# Editing a nanobody against the Elf-3 PNT domain

The surface this nanobody covers is one face of a helix and its neighbouring loops, where exposed hydrophobic side chains lie beside acidic ones. It belongs to the PNT domain of the human ETS-related transcription factor Elf-3. All structures and binding effects here come from prediction rather than measurement.

Target: NPQMSLEGTEKASWLGEQPQFWSKTQVLDWISYQVEKNKYDASAIDFSRCDMDGATLCNCALEELRLVFGPLGDQLHAQLRDLTSSS

Starting nanobody: QVQLVETGGGLVQPGGSLRLSCTASGFNFDYYYMNWVRQAPGKGLEWLSRINRDGGSTKYADSVKGRFTISRDNAKNTLYLQMNSLQPDDTAVYFCARSFIPSGPDISNLDSWGQGTQVTVSS

Structure prediction before any mutation:
Amino acid sequence: NPQMSLEGTEKASWLGEQPQFWSKTQVLDWISYQVEKNKYDASAIDFSRCDMDGATLCNCALEELRLVFGPLGDQLHAQLRDLTSSS
Amino acid sequence: QVQLVETGGGLVQPGGSLRLSCTASGFNFDYYYMNWVRQAPGKGLEWLSRINRDGGSTKYADSVKGRFTISRDNAKNTLYLQMNSLQPDDTAVYFCARSFIPSGPDISNLDSWGQGTQVTVSS
């Protein structure tokens, strides 16, 4: 449950939206959820390469997600597929 | 280089008001939650408030709720704390700090801090 793992309502700002329509802020909120859920060290993320909205994020290949997010990239790719396939 | 610089501290009488600013550089300011934390003389760190990336959601410690207001201006890379109804117990060094995930009274998620600005509430 995304809301149970985060404080406040901003962690769930992406719920009810398809990933391709997420704003940059919603993408960051979703990444924050994934970071916390997976206990990932956020200092390992190269944020100079994170200027992306949902449309851009959804067009990333797995290799591109790995480049930006390191090992977290695999999890992000899998979760994006799950979110888009359930719609 | 990540840099956070607090300004606006000073001496104020009980019941007075003060507005703190925190200017950010060296990182994408709008990617982070921002926080205020204080340290009273001889005391530990006390988390006071956080604000989300776009300013749409805020949270406050009970000790300051109703008197302090956190806000941010992402176009200016600046975080603010409006402090009203100040009392001697509010005397402290005030720090701004960033976090990628939401923080609260457990400040372990705060990863970069400013040097602080002194606020003294005294007759």

Numbering is sequential along each chain, with no antibody scheme. In the starting model, the binder's CDR1 lies against target L28 and F47 and reaches target E10. CDR2 forms a salt bridge from R53 to target D29, while CDR3 lays F100 and I101 along the helix. Each step is compared with the parent sequence, meaning the best design so far.

## CDR2 and the acidic patch

Step 1 makes D54→E in CDR2 and G104→Y in CDR3, where neither residue has steady target contact. If tested, this pair should come out about level with the parent sequence, which stays. E54 hydrogen-bonds to target T25 but sits near the target's acidic E10 and D29, so repulsion may cancel the gain. Y104 finds no steady partner.

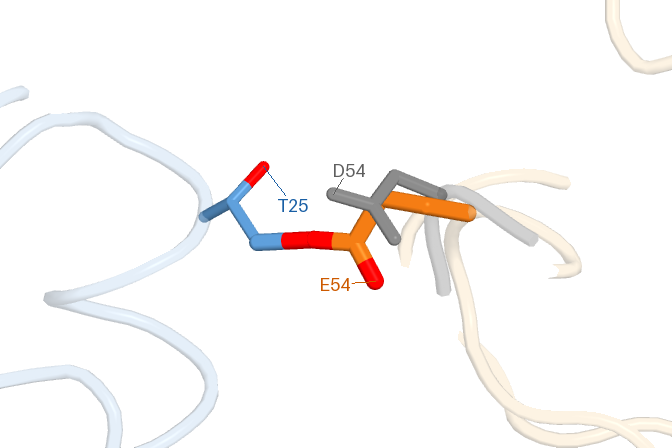
D54→E beside target T25, with the old side chain gray, the new one orange and the target blue. In every panel, a dashed line is a polar contact in that particular model; some don't hold up in repeat predictions, and the text doesn't count them.

Step 2 makes Y33→K in CDR1 and S57→E in CDR2, replacing residues that both hydrogen-bond to target E10. The edits leave the predicted hold far looser and are dropped. The binder has no reliable placement, so new contacts are unknown. Losing both hydroxyls and putting an acid near target E10 could be responsible.

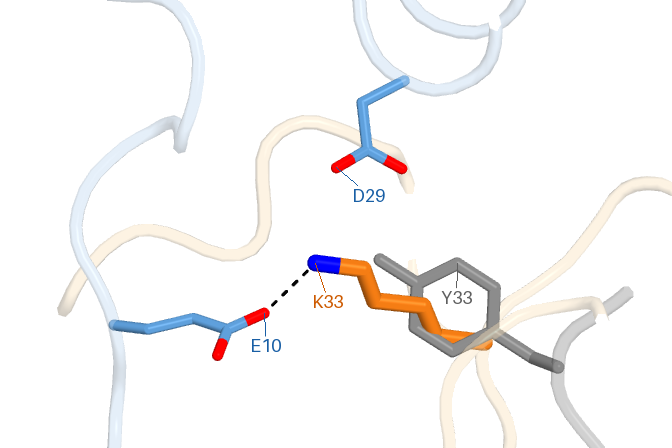
Y33→K, shown with target E10 and D29.

Step 3 makes R50→N and N52→K, at CDR2 positions that only graze target E10. In this binder, the pair has essentially no predicted effect on binding and is not kept. K52 forms a salt bridge with target D29, while N50 has no steady contact. Losses elsewhere, including binder Y33's hydrogen bond to target E10, may offset the bridge.

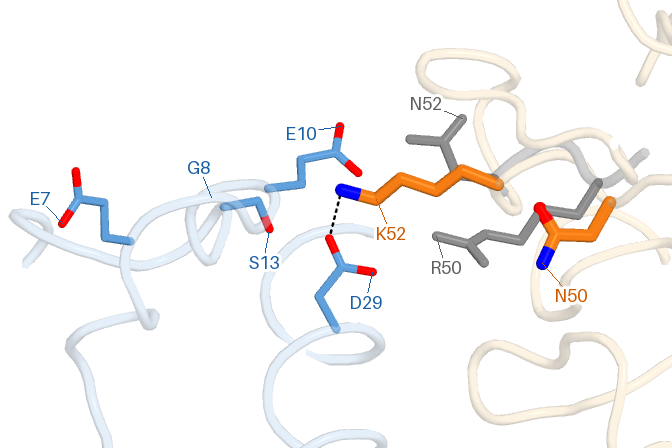
N52→K and R50→N with target E7, G8, E10, S13 and D29.

## CDR1's hydrophobic edge and the neighbouring loops

Step 4 combines Y31→I in CDR1 with P102→S in CDR3. Y31 rests against target L28 and F47, and P102 has no steady partner. With these edits, the predicted interaction weakens sharply, so the parent sequence stays. No dependable pose emerges. A poorly fitting branched side chain or a more flexible CDR3 might be the cause.

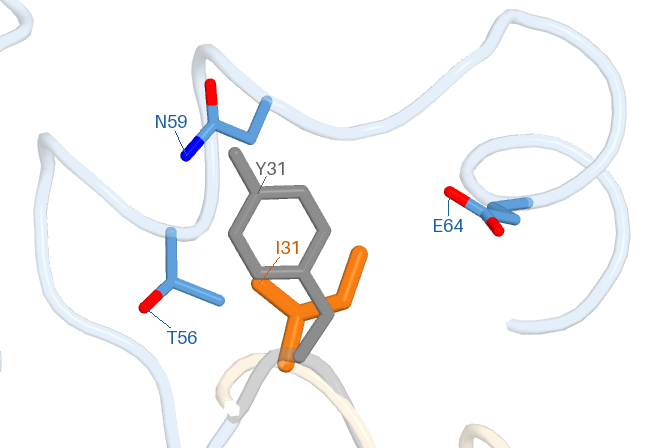
Y31→I with target T56, N59 and E64, the old binder laid onto the new pose.

Step 5 makes N28→I in CDR1, plus R50→Y and N52→K. N28 brushes target F47, and the other two brush target E10. A test should find this variant roughly even with the parent sequence, and it is set aside. K52 forms salt bridges with both target E10 and D29, while I28 and Y50 remain marginal. Exposed salt bridges may gain little over contact with water, and some packing on target F47 and V35 is lost.

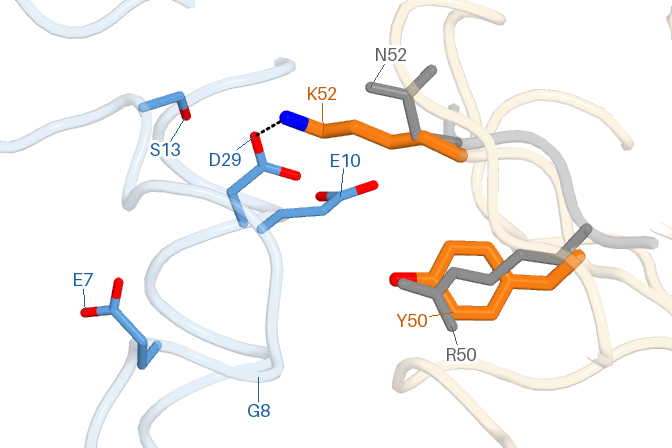
N52→K and R50→Y with target E7, G8, E10, S13 and D29.

Step 6 pairs Y31→W with N52→H. The tyrosine lies on target L28 and F47, and the asparagine just reaches target E10. These edits leave the modelled hold tighter, and both enter the parent sequence. W31 keeps the tyrosine's contacts and adds target D51, while H52 hydrogen-bonds to target D29. Either the broader ring or the new bond could account for the gain.

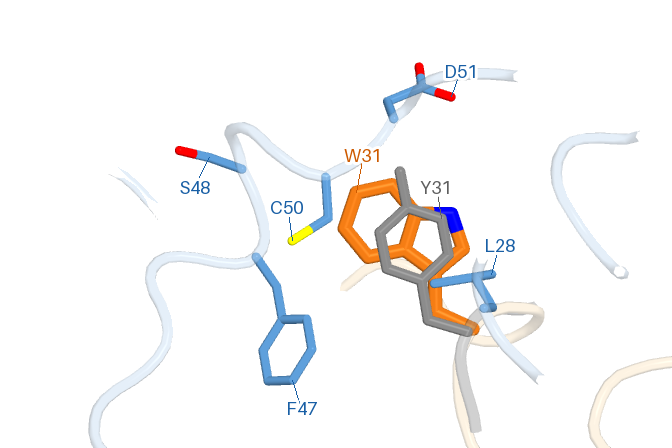
Y31→W with target L28, F47, S48, C50 and D51.

Step 7 makes D30→E in CDR1, W31→Y and P102→A. D30 has no steady contact, W31 covers target L28, F47 and D51, and P102 now rests on target G8 and T9. Together the edits have little predicted effect on binding and are not kept. Y31 retains target L28 and F47 and hydrogen-bonds to target D51, while E30 and A102 make only light contact. This suggests that tryptophan is dispensable and that H52 may matter more in step 6, though the accompanying edits prevent certainty.

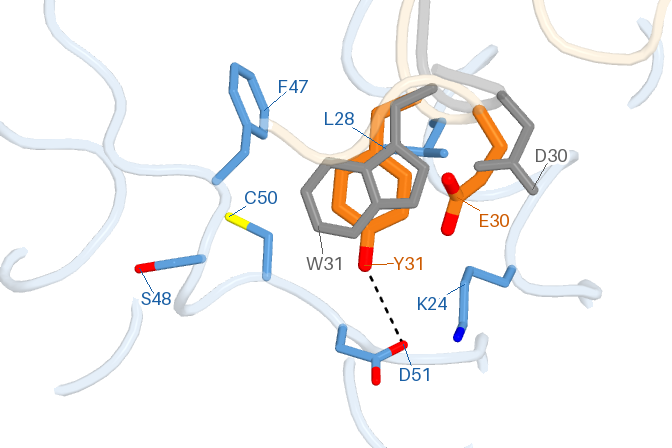
W31→Y and D30→E with target K24, L28, F47, S48 and D51.

Step 8 makes H52→R, S57→N and P102→E. The old residues respectively hydrogen-bond to target D29, hydrogen-bond to target E10, and lie against target G8 and T9. Once the edits are in, the computed interaction weakens greatly, and they are discarded. The pose is too uncertain to read. Arginine may fit poorly, or E102 may be repelled by the acidic surface.

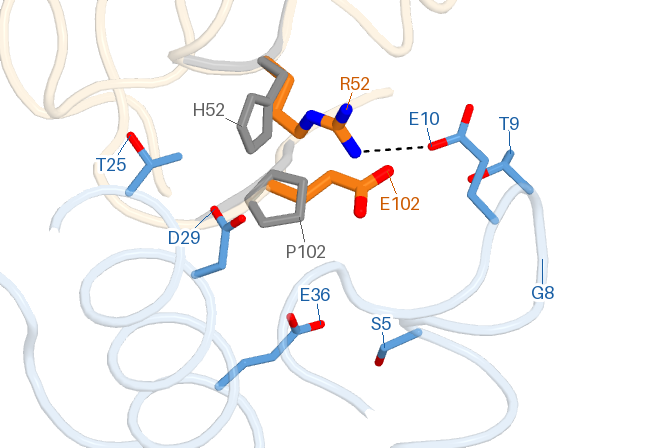
H52→R and P102→E with target residues including G8, T9, E10, D29 and E36.

Step 9 makes W31→F and H52→S, replacing the indole on target L28, F47 and D51 and the histidine bonded to target D29. If tested, this variant should fall far behind the parent sequence, which stands. There is no trustworthy pose to explain why. Serine may be too short to reach target D29, but phenylalanine's share is unknown.

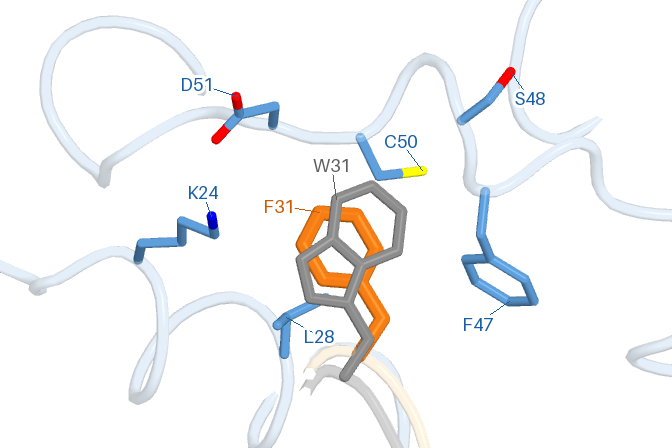
W31→F with target K24, L28, F47, S48 and D51.

Step 10 combines W31→F with Y33→D and R53→N. W31 sits as before, and Y33 currently lacks steady contact. R53 lies on target L28, pairs with target D29 and hydrogen-bonds to target S32. The edits leave the expected grip much looser and are rejected. New contacts cannot be assigned, but removing a positive charge and adding a negative one plausibly suits this acidic patch badly.

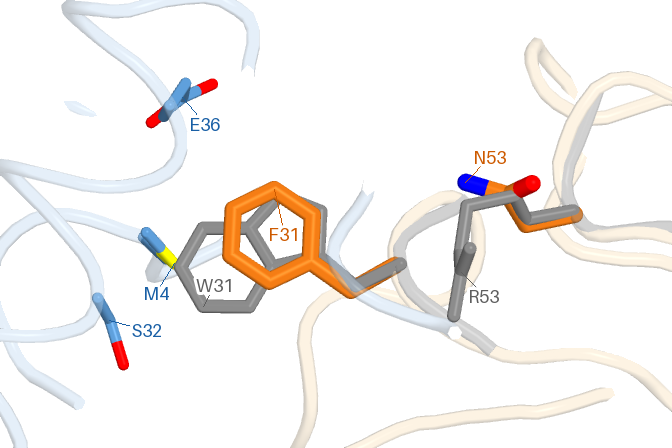
W31→F and R53→N with target M4, S32 and E36, the old binder laid onto the new pose.

## The helix face and its flanks

Step 11 makes F29→L in CDR1, S57→T and I101→T. F29 has no steady contact, S57 hydrogen-bonds to target E10, and I101 lies across target S32, V35 and E36. Introduced together, they slightly improve predicted binding, and all three are carried forward. T101 keeps the same helix contacts, T57 skims target E10 and K11, and L29 still has no partner.

Elsewhere, binder Y32 regains target F47 and binder Y33 its bond to target E10, while binder W31 loses target L28 and binder R53 its bond to target S32. Threonine may suit the partly polar surroundings of position 101, but its contribution is not isolated.

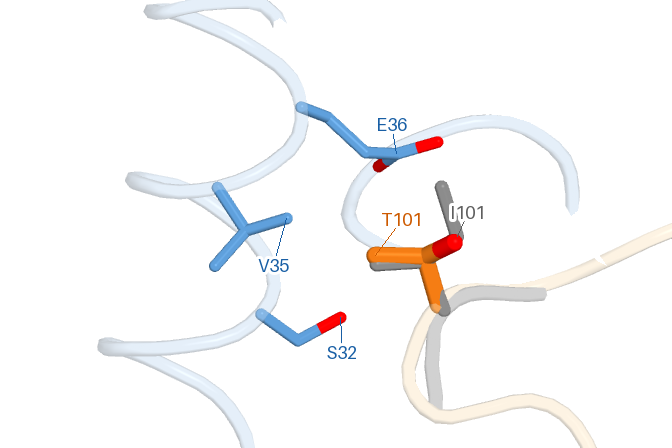
I101→T with target S32, V35 and E36.

Step 12 makes H52→Y, T57→A and, in CDR3, D111→Y. H52 bonds to target D29 and now rests on target E10 and K11. T57 grazes those last two, and D111 grazes target S43. With these changes the modelled interaction weakens severely, so none is kept. No clear pose results, although tyrosine may be too bulky to reproduce the histidine's bond.

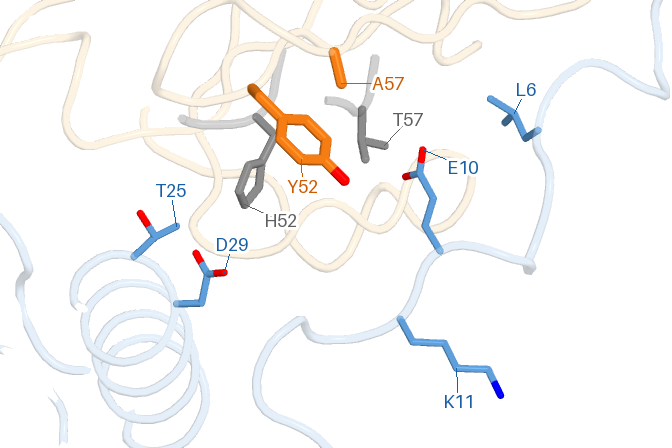
H52→Y and T57→A with target L6, E10, K11, T25 and D29.

Step 13 makes T58→Y in CDR2, F100→W and P102→L. T58 has no steady partner, and P102 now lies on target E10. F100 nestles among target L28, I31, S32, V35, A42 and F47, with a backbone hydrogen bond to target S32. In a test, this variant should trail far behind the parent sequence, so it is dropped.

W100 keeps the backbone bond but trades target L28 for target I45. Y58 reaches target Q3, and L102 touches target K11 and bonds through its backbone to target E36. Binder Y33 loses target E10. The larger residues may shift the binder out of its best fit despite these new contacts.

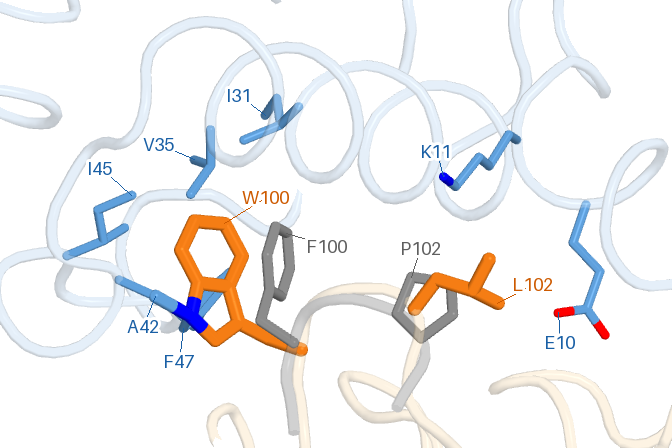
F100→W and P102→L with target E10, K11, I31, V35, A42, I45 and F47.

Step 14 makes W31→S alone, replacing a ring that now lies on target F47 and S48. The edit leaves the predicted hold slightly tighter and is kept. S31 touches the same residues, and binder Y32 gains a hydrogen bond to the backbone of target F47, while binder F100 loses target A42. The small side chain may let CDR1 settle closer to the target loop.

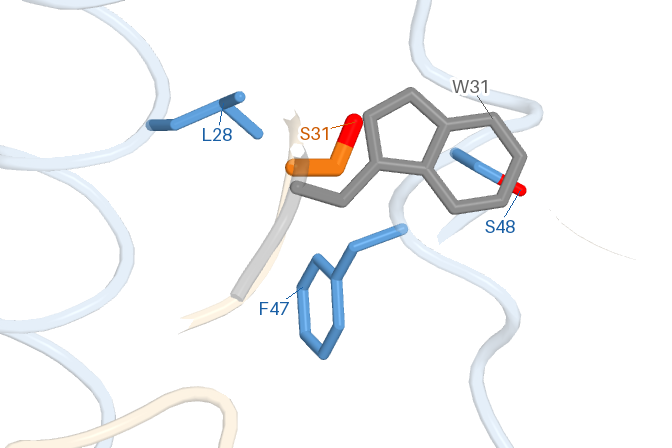
W31→S with target L28, F47 and S48.

## The interface as a whole

The best design carries F29→L, Y31→S, N52→H, S57→T and I101→T. It is predicted to bind far better than the start, with moderate confidence in the modelled interface.

Final nanobody: QVQLVETGGGLVQPGGSLRLSCTASGFNLDSYYMNWVRQAPGKGLEWLSRIHRDGGTTKYADSVKGRFTISRDNAKNTLYLQMNSLQPDDTAVYFCARSFTPSGPDISNLDSWGQGTQVTVSS

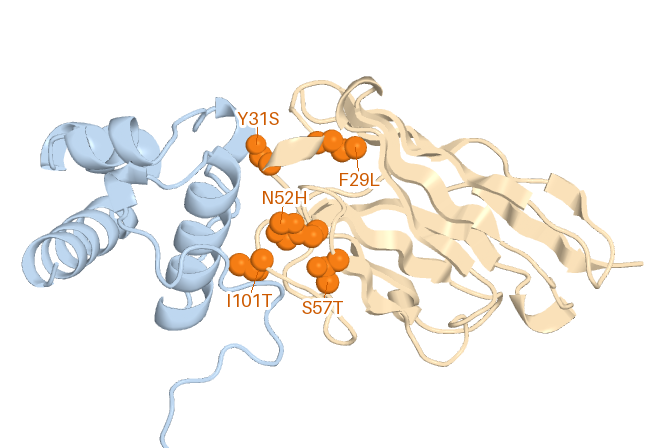
The final complex, with the target pale blue, the binder pale orange and side chains that differ from the start as orange spheres.

The predictions favor a binder with phenylalanine at 100, seated between the helix and target F47, and a compact neighbour such as T101. In CDR1 they slightly favor serine over tryptophan at 31, with binder Y32 bonding to the backbone of target I45 and F47, and binder N28 meeting target S48. At the acidic patch they favor hydrogen-bond donors and positive charge: binder H52 and R53 at target D29, and binder Y33 and R50 at target E10.

Extra salt bridges from lysine at 52 bring no predicted gain in the combinations tried. The predictions disfavor variants with acids at binder 33, 57 or 102, tryptophan at 100, isoleucine or phenylalanine at 31, or replacements for H52 or R53. Each of those warnings comes from combined edits, so it applies most firmly to the combination.